Nanobody mutations against an HTH crp-type domain protein

The target is an HTH crp-type domain-containing protein from Eubacteriales: MLTHKIEHMAQKNTRDKLLSYLSMEAEKSGSAEFRIPFNRQQLADYLSVDRSAMSRELSHMKEEGILEYQRNRFRLISPRISS

The starting nanobody, numbered sequentially along its chain, is: DVQLVESGGGLVQAGGSLGLSCAASGTNSIISRMGWYRQAPGKQREMVATSVLSFMTNYADSAKGRFTISRDNAKNTVYLQMNSLKPEDTAVYYCNYVKNPYSYGRRDYWGQGTQVTVSS

Predicted complex (target, then binder):
Amino acid sequence: MLTHKIEHMAQKNTRDKLLSYLSMEAEKSGSAEFRIPFNRQQLADYLSVDRSAMSRELSHMKEEGILEYQRNRFRLISPRISS
Amino acid sequence: DVQLVESGGGLVQAGGSLGLSCAASGTNSIISRMGWYRQAPGKQREMVATSVLSFMTNYADSAKGRFTISRDNAKNTVYLQMNSLKPEDTAVYYCNYVKNPYSYGRRDYWGQGTQVTVSS
Repeated sequence: MLTHKIEHMAQKNTRDKLLSYLSMEAEKSGSAEFRIPFNRQQLADYLSVDRSAMSRELSHMKEEGILEYQRNRFRLISPRISS
Repeated sequence: DVQLVESGGGLVQAGGSLGLSCAASGTNSIISRMGWYRQAPGKQREMVATSVLSFMTNYADSAKGRFTISRDNAKNTVYLQMNSLKPEDTAVYYCNYVKNPYSYGRRDYWGQGTQVTVSS
């Protein structure tokens, strides 16, 4: 129970940090597609998250249709409209 | 809990303009979608315009070219400038705030609505 809750909170925290950062970079570029000045290790260090957890979360967000990425290039996808 | 305060509605003649605003409070959401929906008597609520970032906007076909959504992220406020208004634009306009649109616990919030009436 505790281990699952800790993993769940860490996953949520990682996604939130990624989205906050990527949204800021998108705003600065004025585009949904942009580049960041970090490789994956540098990004994980910058966000203070585990690299493996970050990579897994990026993969989850891609599978969910939230974003696309290749190396340091990212594209945010408009969130689905739902009630 | 997110609270939404809408303003700017009213009565205007066809061809006129109105500006709506909606301020969101009680939120520290990392990212949000804000937008405007409207509901005319006897019709279902429909999207008018939405914005996630200052540039990720969507417009209903009926609004394109006439309405402009913008937002001030520092104030958590979204605006709708409505120009060239037509009687068909008469409706209650609702502010919508989507907390965590990309993340776990996505949740929608709605304002109480503001009446826009366009007379011919």

All structures and outcomes here are computed predictions, not measurements.

The first mutant pairs R33N in the binder's CDR1 with S103G in CDR3, and it scores above the starting design. R33 hydrogen bonds to the backbone of target R80 and touches I81, while the shorter N33 rests on P79. G103 gives up serine's hydrogen bond to target D16 and only grazes R15. Meanwhile, framework residues Y37 and R45 gain backbone hydrogen bonds from the target's tail, at S82 and S83, which may outweigh the losses. Both mutations stay, making this the current lead.

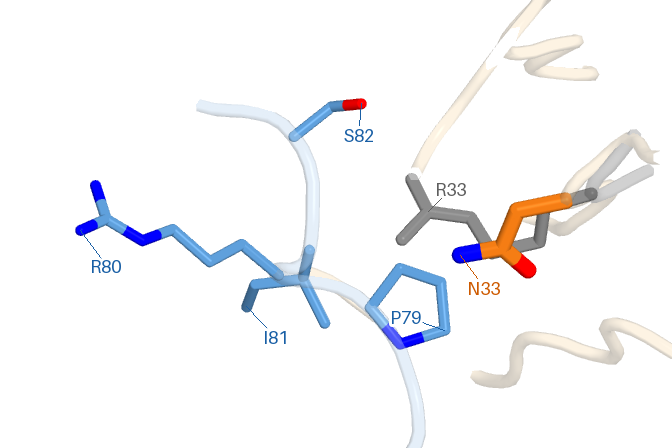
R33N near target P79, R80, I81 and S82, with the old side chain gray, the new one orange and target residues blue. In every panel, a dashed line is a polar contact in that particular model; a bond that most other predictions lack is treated as absent in the text.

Next comes N33L, with S54R and F55P in CDR2. The predicted effect is positive. L33 offers target P79 a nonpolar partner. R54 retains serine's backbone hydrogen bond to target E27 and adds a salt bridge. P55 covers less than phenylalanine but still meets target E27, G30 and S31. Binder L53 also reaches target S23, while binder R106 loses its bond to target S82. The charge pairing is a plausible gain, though no mutation is isolated. All three enter the current lead.

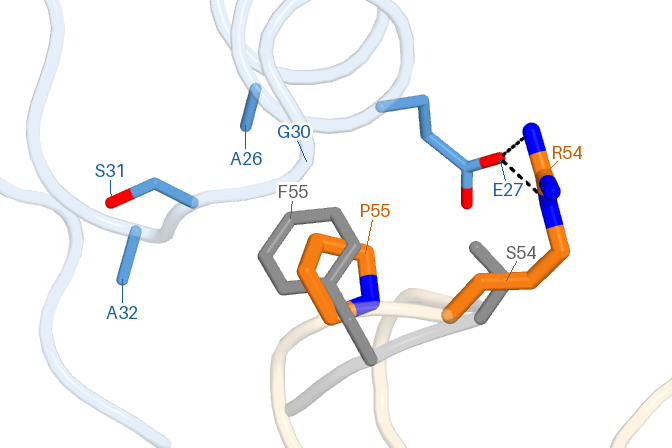
S54R and F55P beside target A26, E27, G30, S31 and A32.

Combining I31V in CDR1 with P101A in CDR3 is predicted to be deleterious. Both smaller side chains keep their target partners, L19 and P79 respectively, but binder L33 slips off P79 and R54 no longer lies along target E27. Proline's rigidity may help hold the loop in place, although the contacts do not establish that. The current lead is unchanged.

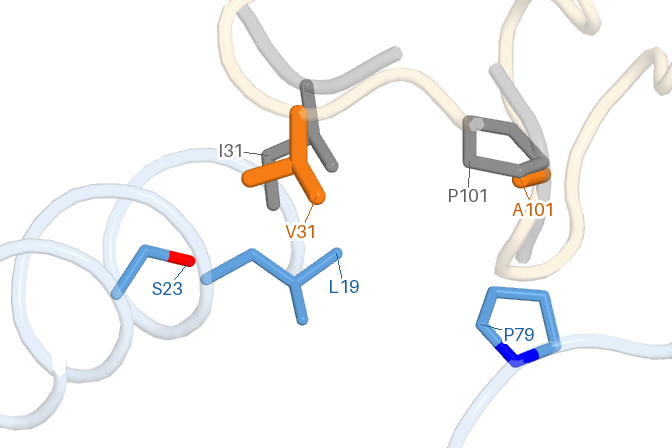
I31V and P101A with target L19, S23 and P79.

A mutant with P55Y and, in CDR3, R106Y scores far below the current lead. Y55 regains the target A26 and A32 contacts that phenylalanine had. R106, however, lies against target R80 and hydrogen bonds to its backbone despite their like charges, whereas Y106 merely brushes S82. Binder Y37 also releases target S82, and L33 leaves P79. Wider coverage by CDR2 apparently cannot offset a looser hold on the tail, and neither mutation is kept.

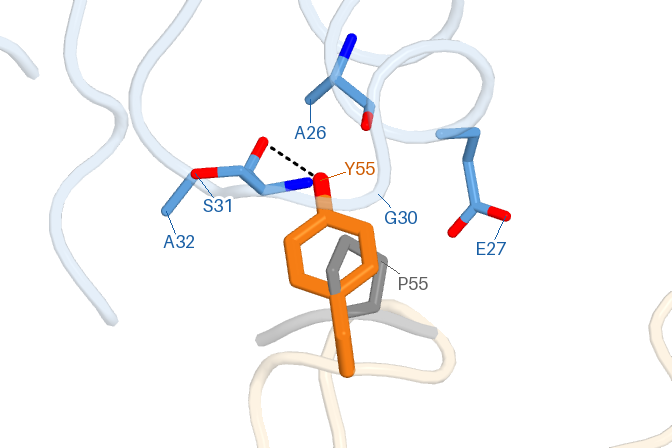
P55Y beside target A26, E27, G30, S31 and A32.

For P55Q, V98F and R106K together, the predicted effect is strongly negative. Q55 trades proline's contacts for a hydrogen bond to the backbone of target A26. In CDR3, F98 meets target I81, where valine only grazed S82. K106 keeps the positive charge but finds no lasting partner, suggesting that arginine's flat, hydrogen-bonding guanidinium group matters more than charge. Binder L33 shifts from target P79 to I81, and Y37 loses S82. The set is dropped.

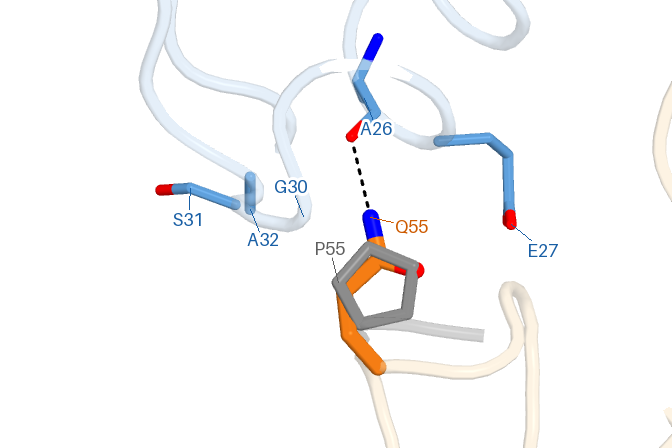
P55Q next to target A26, E27, G30, S31 and A32.

With I30R in CDR1 and R54N, the design scores below the current lead. Binder I30 rests against target D16. An arginine might be expected to pair with that acid, but R30 only skims target S20. The short, neutral N54 loses both the salt bridge and the backbone hydrogen bond to target E27. Either loss could explain the result, and both original residues stay.

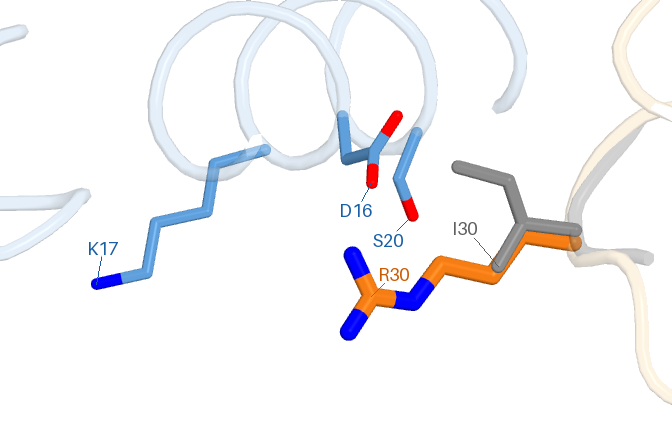
I30R near target D16, K17 and S20.

The combination of I31V, R54T and R106P is predicted to be strongly deleterious. V31 still reaches target L19, and T54 hydrogen bonds to E27 much as the starting serine did, without a salt bridge. P106 cannot donate a hydrogen bond and loses target R80. Binder N96 and W110 also come off target S82, and Y104 off R15. Proline may distort CDR3, which would fit such scattered losses. Nothing is carried forward.

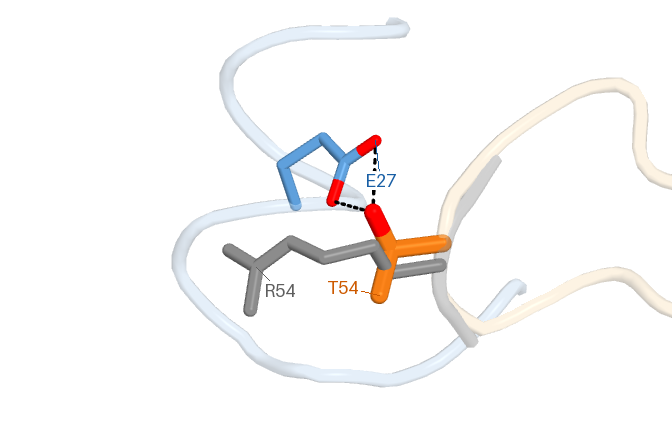
R54T beside target E27.

R54W plus Y104Q in CDR3 scores well below the current lead. Tryptophan lies against target E27 but makes neither the salt bridge nor the backbone bond. Y104 covers target K12 and R15, whose long side chains suit an aromatic ring, while Q104 holds nothing consistently. Binder L53 loses target E27 and Y102 loses L19. New contacts, including binder P55 with target A26 and R106 with S82, seem not to compensate, and the pair is discarded.

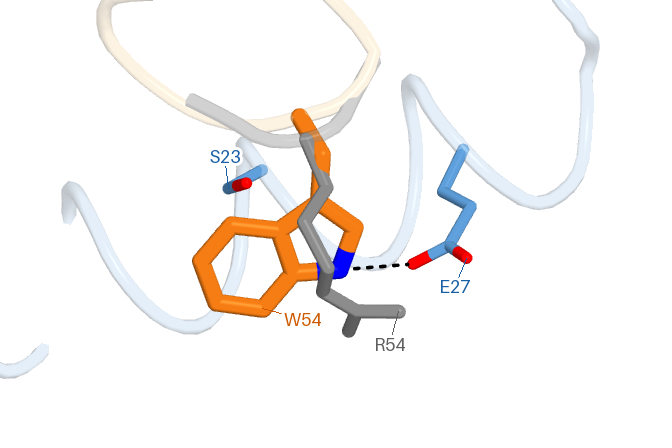
R54W with target S23 and E27, the old binder superposed on the new pose.

When P55H is joined by D108H in CDR3, the predicted effect is large and negative. H55 retains only target G30 from proline's patch. H108 replaces aspartate's hydrogen bond to target S82 with a contact to I81. Binder L33 and V98 also meet I81, while M47 leaves it and Y37 lets go of S82. The tail appears to settle into a less favorable position, so the current lead stands.

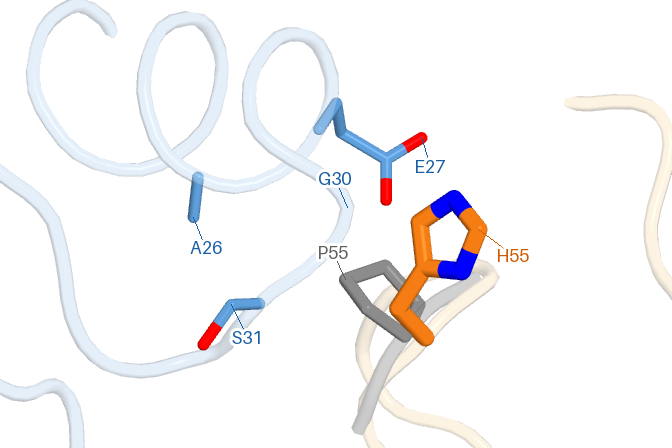
P55H near target A26, E27, G30 and S31.

Two CDR1 mutations, I31H and L33W, give a mutant that scores far below the current lead. The original aliphatic side chains touch target L19 and P79 respectively. The mutant cannot be placed reliably on the target, so its contacts are unknown. The rings may be too bulky here, but that is a guess, and neither is adopted.

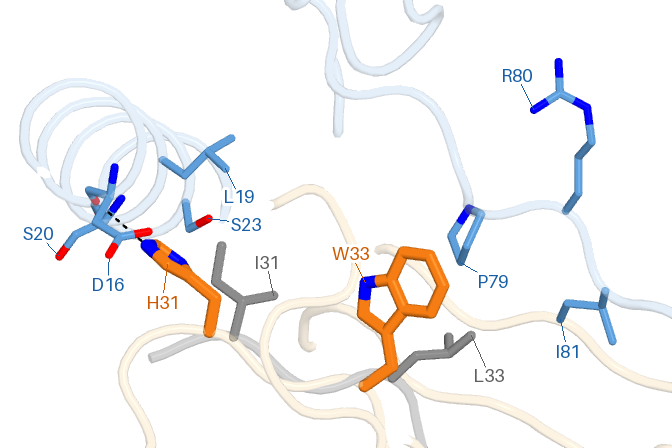
I31H and L33W with target D16, L19, S20, S23, P79, R80 and I81.

Y104S with R106Q is predicted to be highly deleterious. Serine gives up the ring's contacts with target K12 and R15, and glutamine gives up target R80, with neither finding a stable replacement. Binder Y37 and M47 also detach from target S82 and I81. CDR3 probably loses support on the helix and the tail at once. Both mutations are left behind.

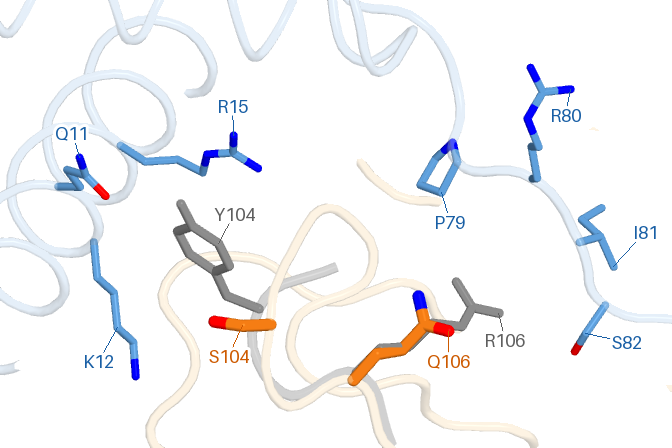
Y104S and R106Q with target K12, R15, R80 and neighboring residues.

The mutant carrying R106T and D108E scores below the current lead. T106 does not maintain the contact with target R80. E108 preserves aspartate's charge but only brushes target S82 and S83, so the hydrogen bond to S82 may depend on side-chain length. Binder L33 picks up target I81, while Y37 and M47 again lose the tail. The current lead remains in place.

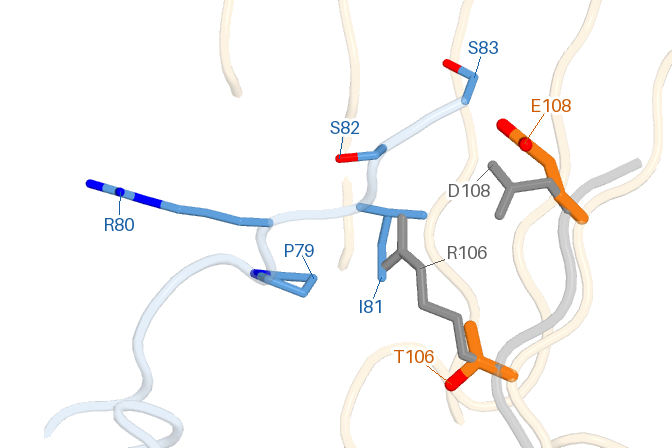
R106T and D108E along target P79 through S83.

Pairing I31V with K99E in CDR3 is predicted to be beneficial. V31 touches target L19 more lightly than isoleucine and skims S23. Neither lysine nor glutamate at 99 has a persistent target contact, but binder R106 gains a hydrogen bond to target S82. The contacts explain little here. The charge reversal might suit a basic target surface or steady CDR3, and since I31V also appears in two lower-scoring mutants, its own effect is unclear. Both join the current lead.

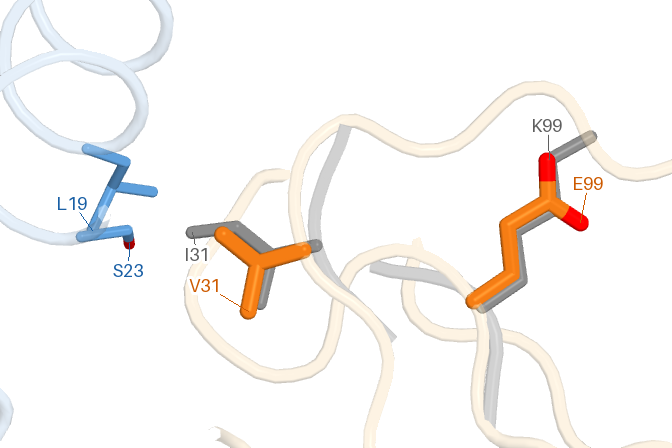
I31V and K99E, shown with target L19 and S23.

For T50M in CDR2 with R106Y, the predicted effect is sharply negative. M50 makes fuller contact with target I81 than threonine does, but binder M47 loses that same partner. Y106 forfeits arginine's hydrogen bonds to target R80 and S82, leaving a faint touch on S82. Binder N96 loses target S82 too, and Y104 leaves K12. The shared R106Y is a likely suspect in this and the earlier drop. Neither mutation is retained.

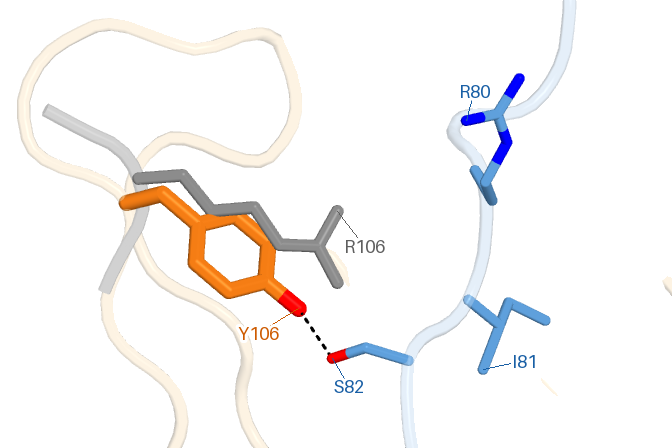
R106Y near target R80, I81 and S82.

Y102N and R106S, both in CDR3, yield a mutant that scores far below the current lead. Y102 nestles among target L19, I66, I77 and P79, with hydrogen bonds to R15 and the backbone of I77. Asparagine is probably too small and polar for that hydrophobic site, and serine lacks the reach of R106. The predicted complex is too uncertain to give new contacts, and the pair is rejected.

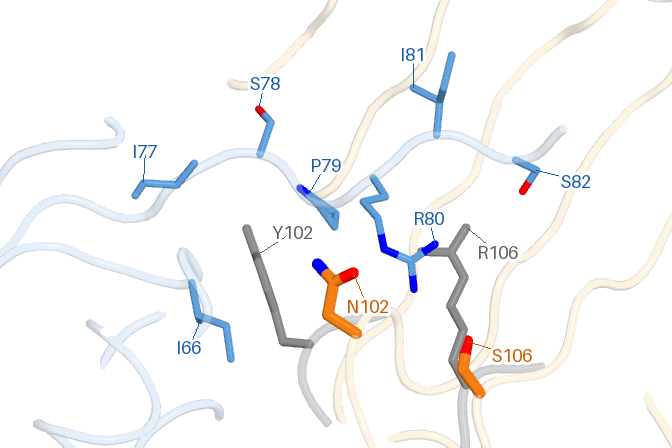
Y102N and R106S with target I66 and I77 through S82, the mutant superposed on the earlier design's pose.

In CDR1, V31T with L33Q is predicted to be strongly deleterious. T31 skims target L19 and S23 just as valine does. Q33 keeps target P79 and adds a hydrogen bond to the backbone of R80, while framework N73 loses its bond to target E27. These modest changes do not explain so large a drop, though burying polar groups beside nonpolar residues may be costly. The current lead is kept.

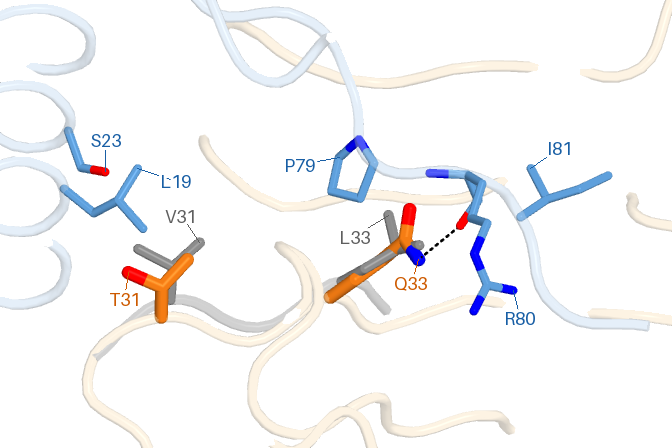
V31T and L33Q with target L19, S23, P79, R80 and I81.

The best design overall carries I31V, R33L, S54R, F55P, K99E and S103G. It scores far above the start and has a confidently predicted interface. Its sequence is: DVQLVESGGGLVQAGGSLGLSCAASGTNSIVSLMGWYRQAPGKQREMVATSVLRPMTNYADSAKGRFTISRDNAKNTVYLQMNSLKPEDTAVYYCNYVENPYGYGRRDYWGQGTQVTVSS

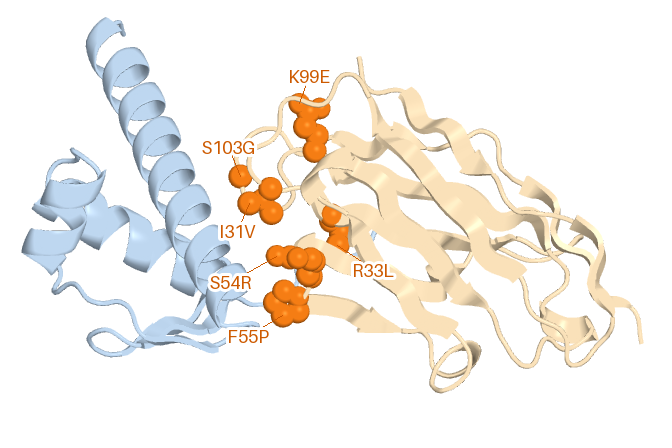
The final complex, with the target pale blue, the binder pale orange and side chains that differ from the start as orange spheres.

For this target, the predictions favor aromatic side chains in CDR3, with Y102 in the hydrophobic site formed by target L19, I66, I77 and P79, and Y104 against target H8, K12 and R15. They favor aliphatic residues at binder positions 30, 31 and 33, with L33, V52 and P101 around target P79. In CDR2, the preferred combination is R54 pairing with target E27 and a compact P55 beside it. The target's tail calls for hydrogen-bonding partners: R106 at R80 and S82, Y37, N96 and D108 at S82, and R45 at S83, with nonpolar M47 against I81.

The predictions argue against replacing R106, even with lysine, and against shrinking Y102 or Y104, removing the charge at 54, or putting rings or polar groups at 31 and 33 together. Extra contact with target I81 is not worth pursuing at the expense of the bonds to S82. Because every mutant changes several residues, these preferences are inferences from combinations.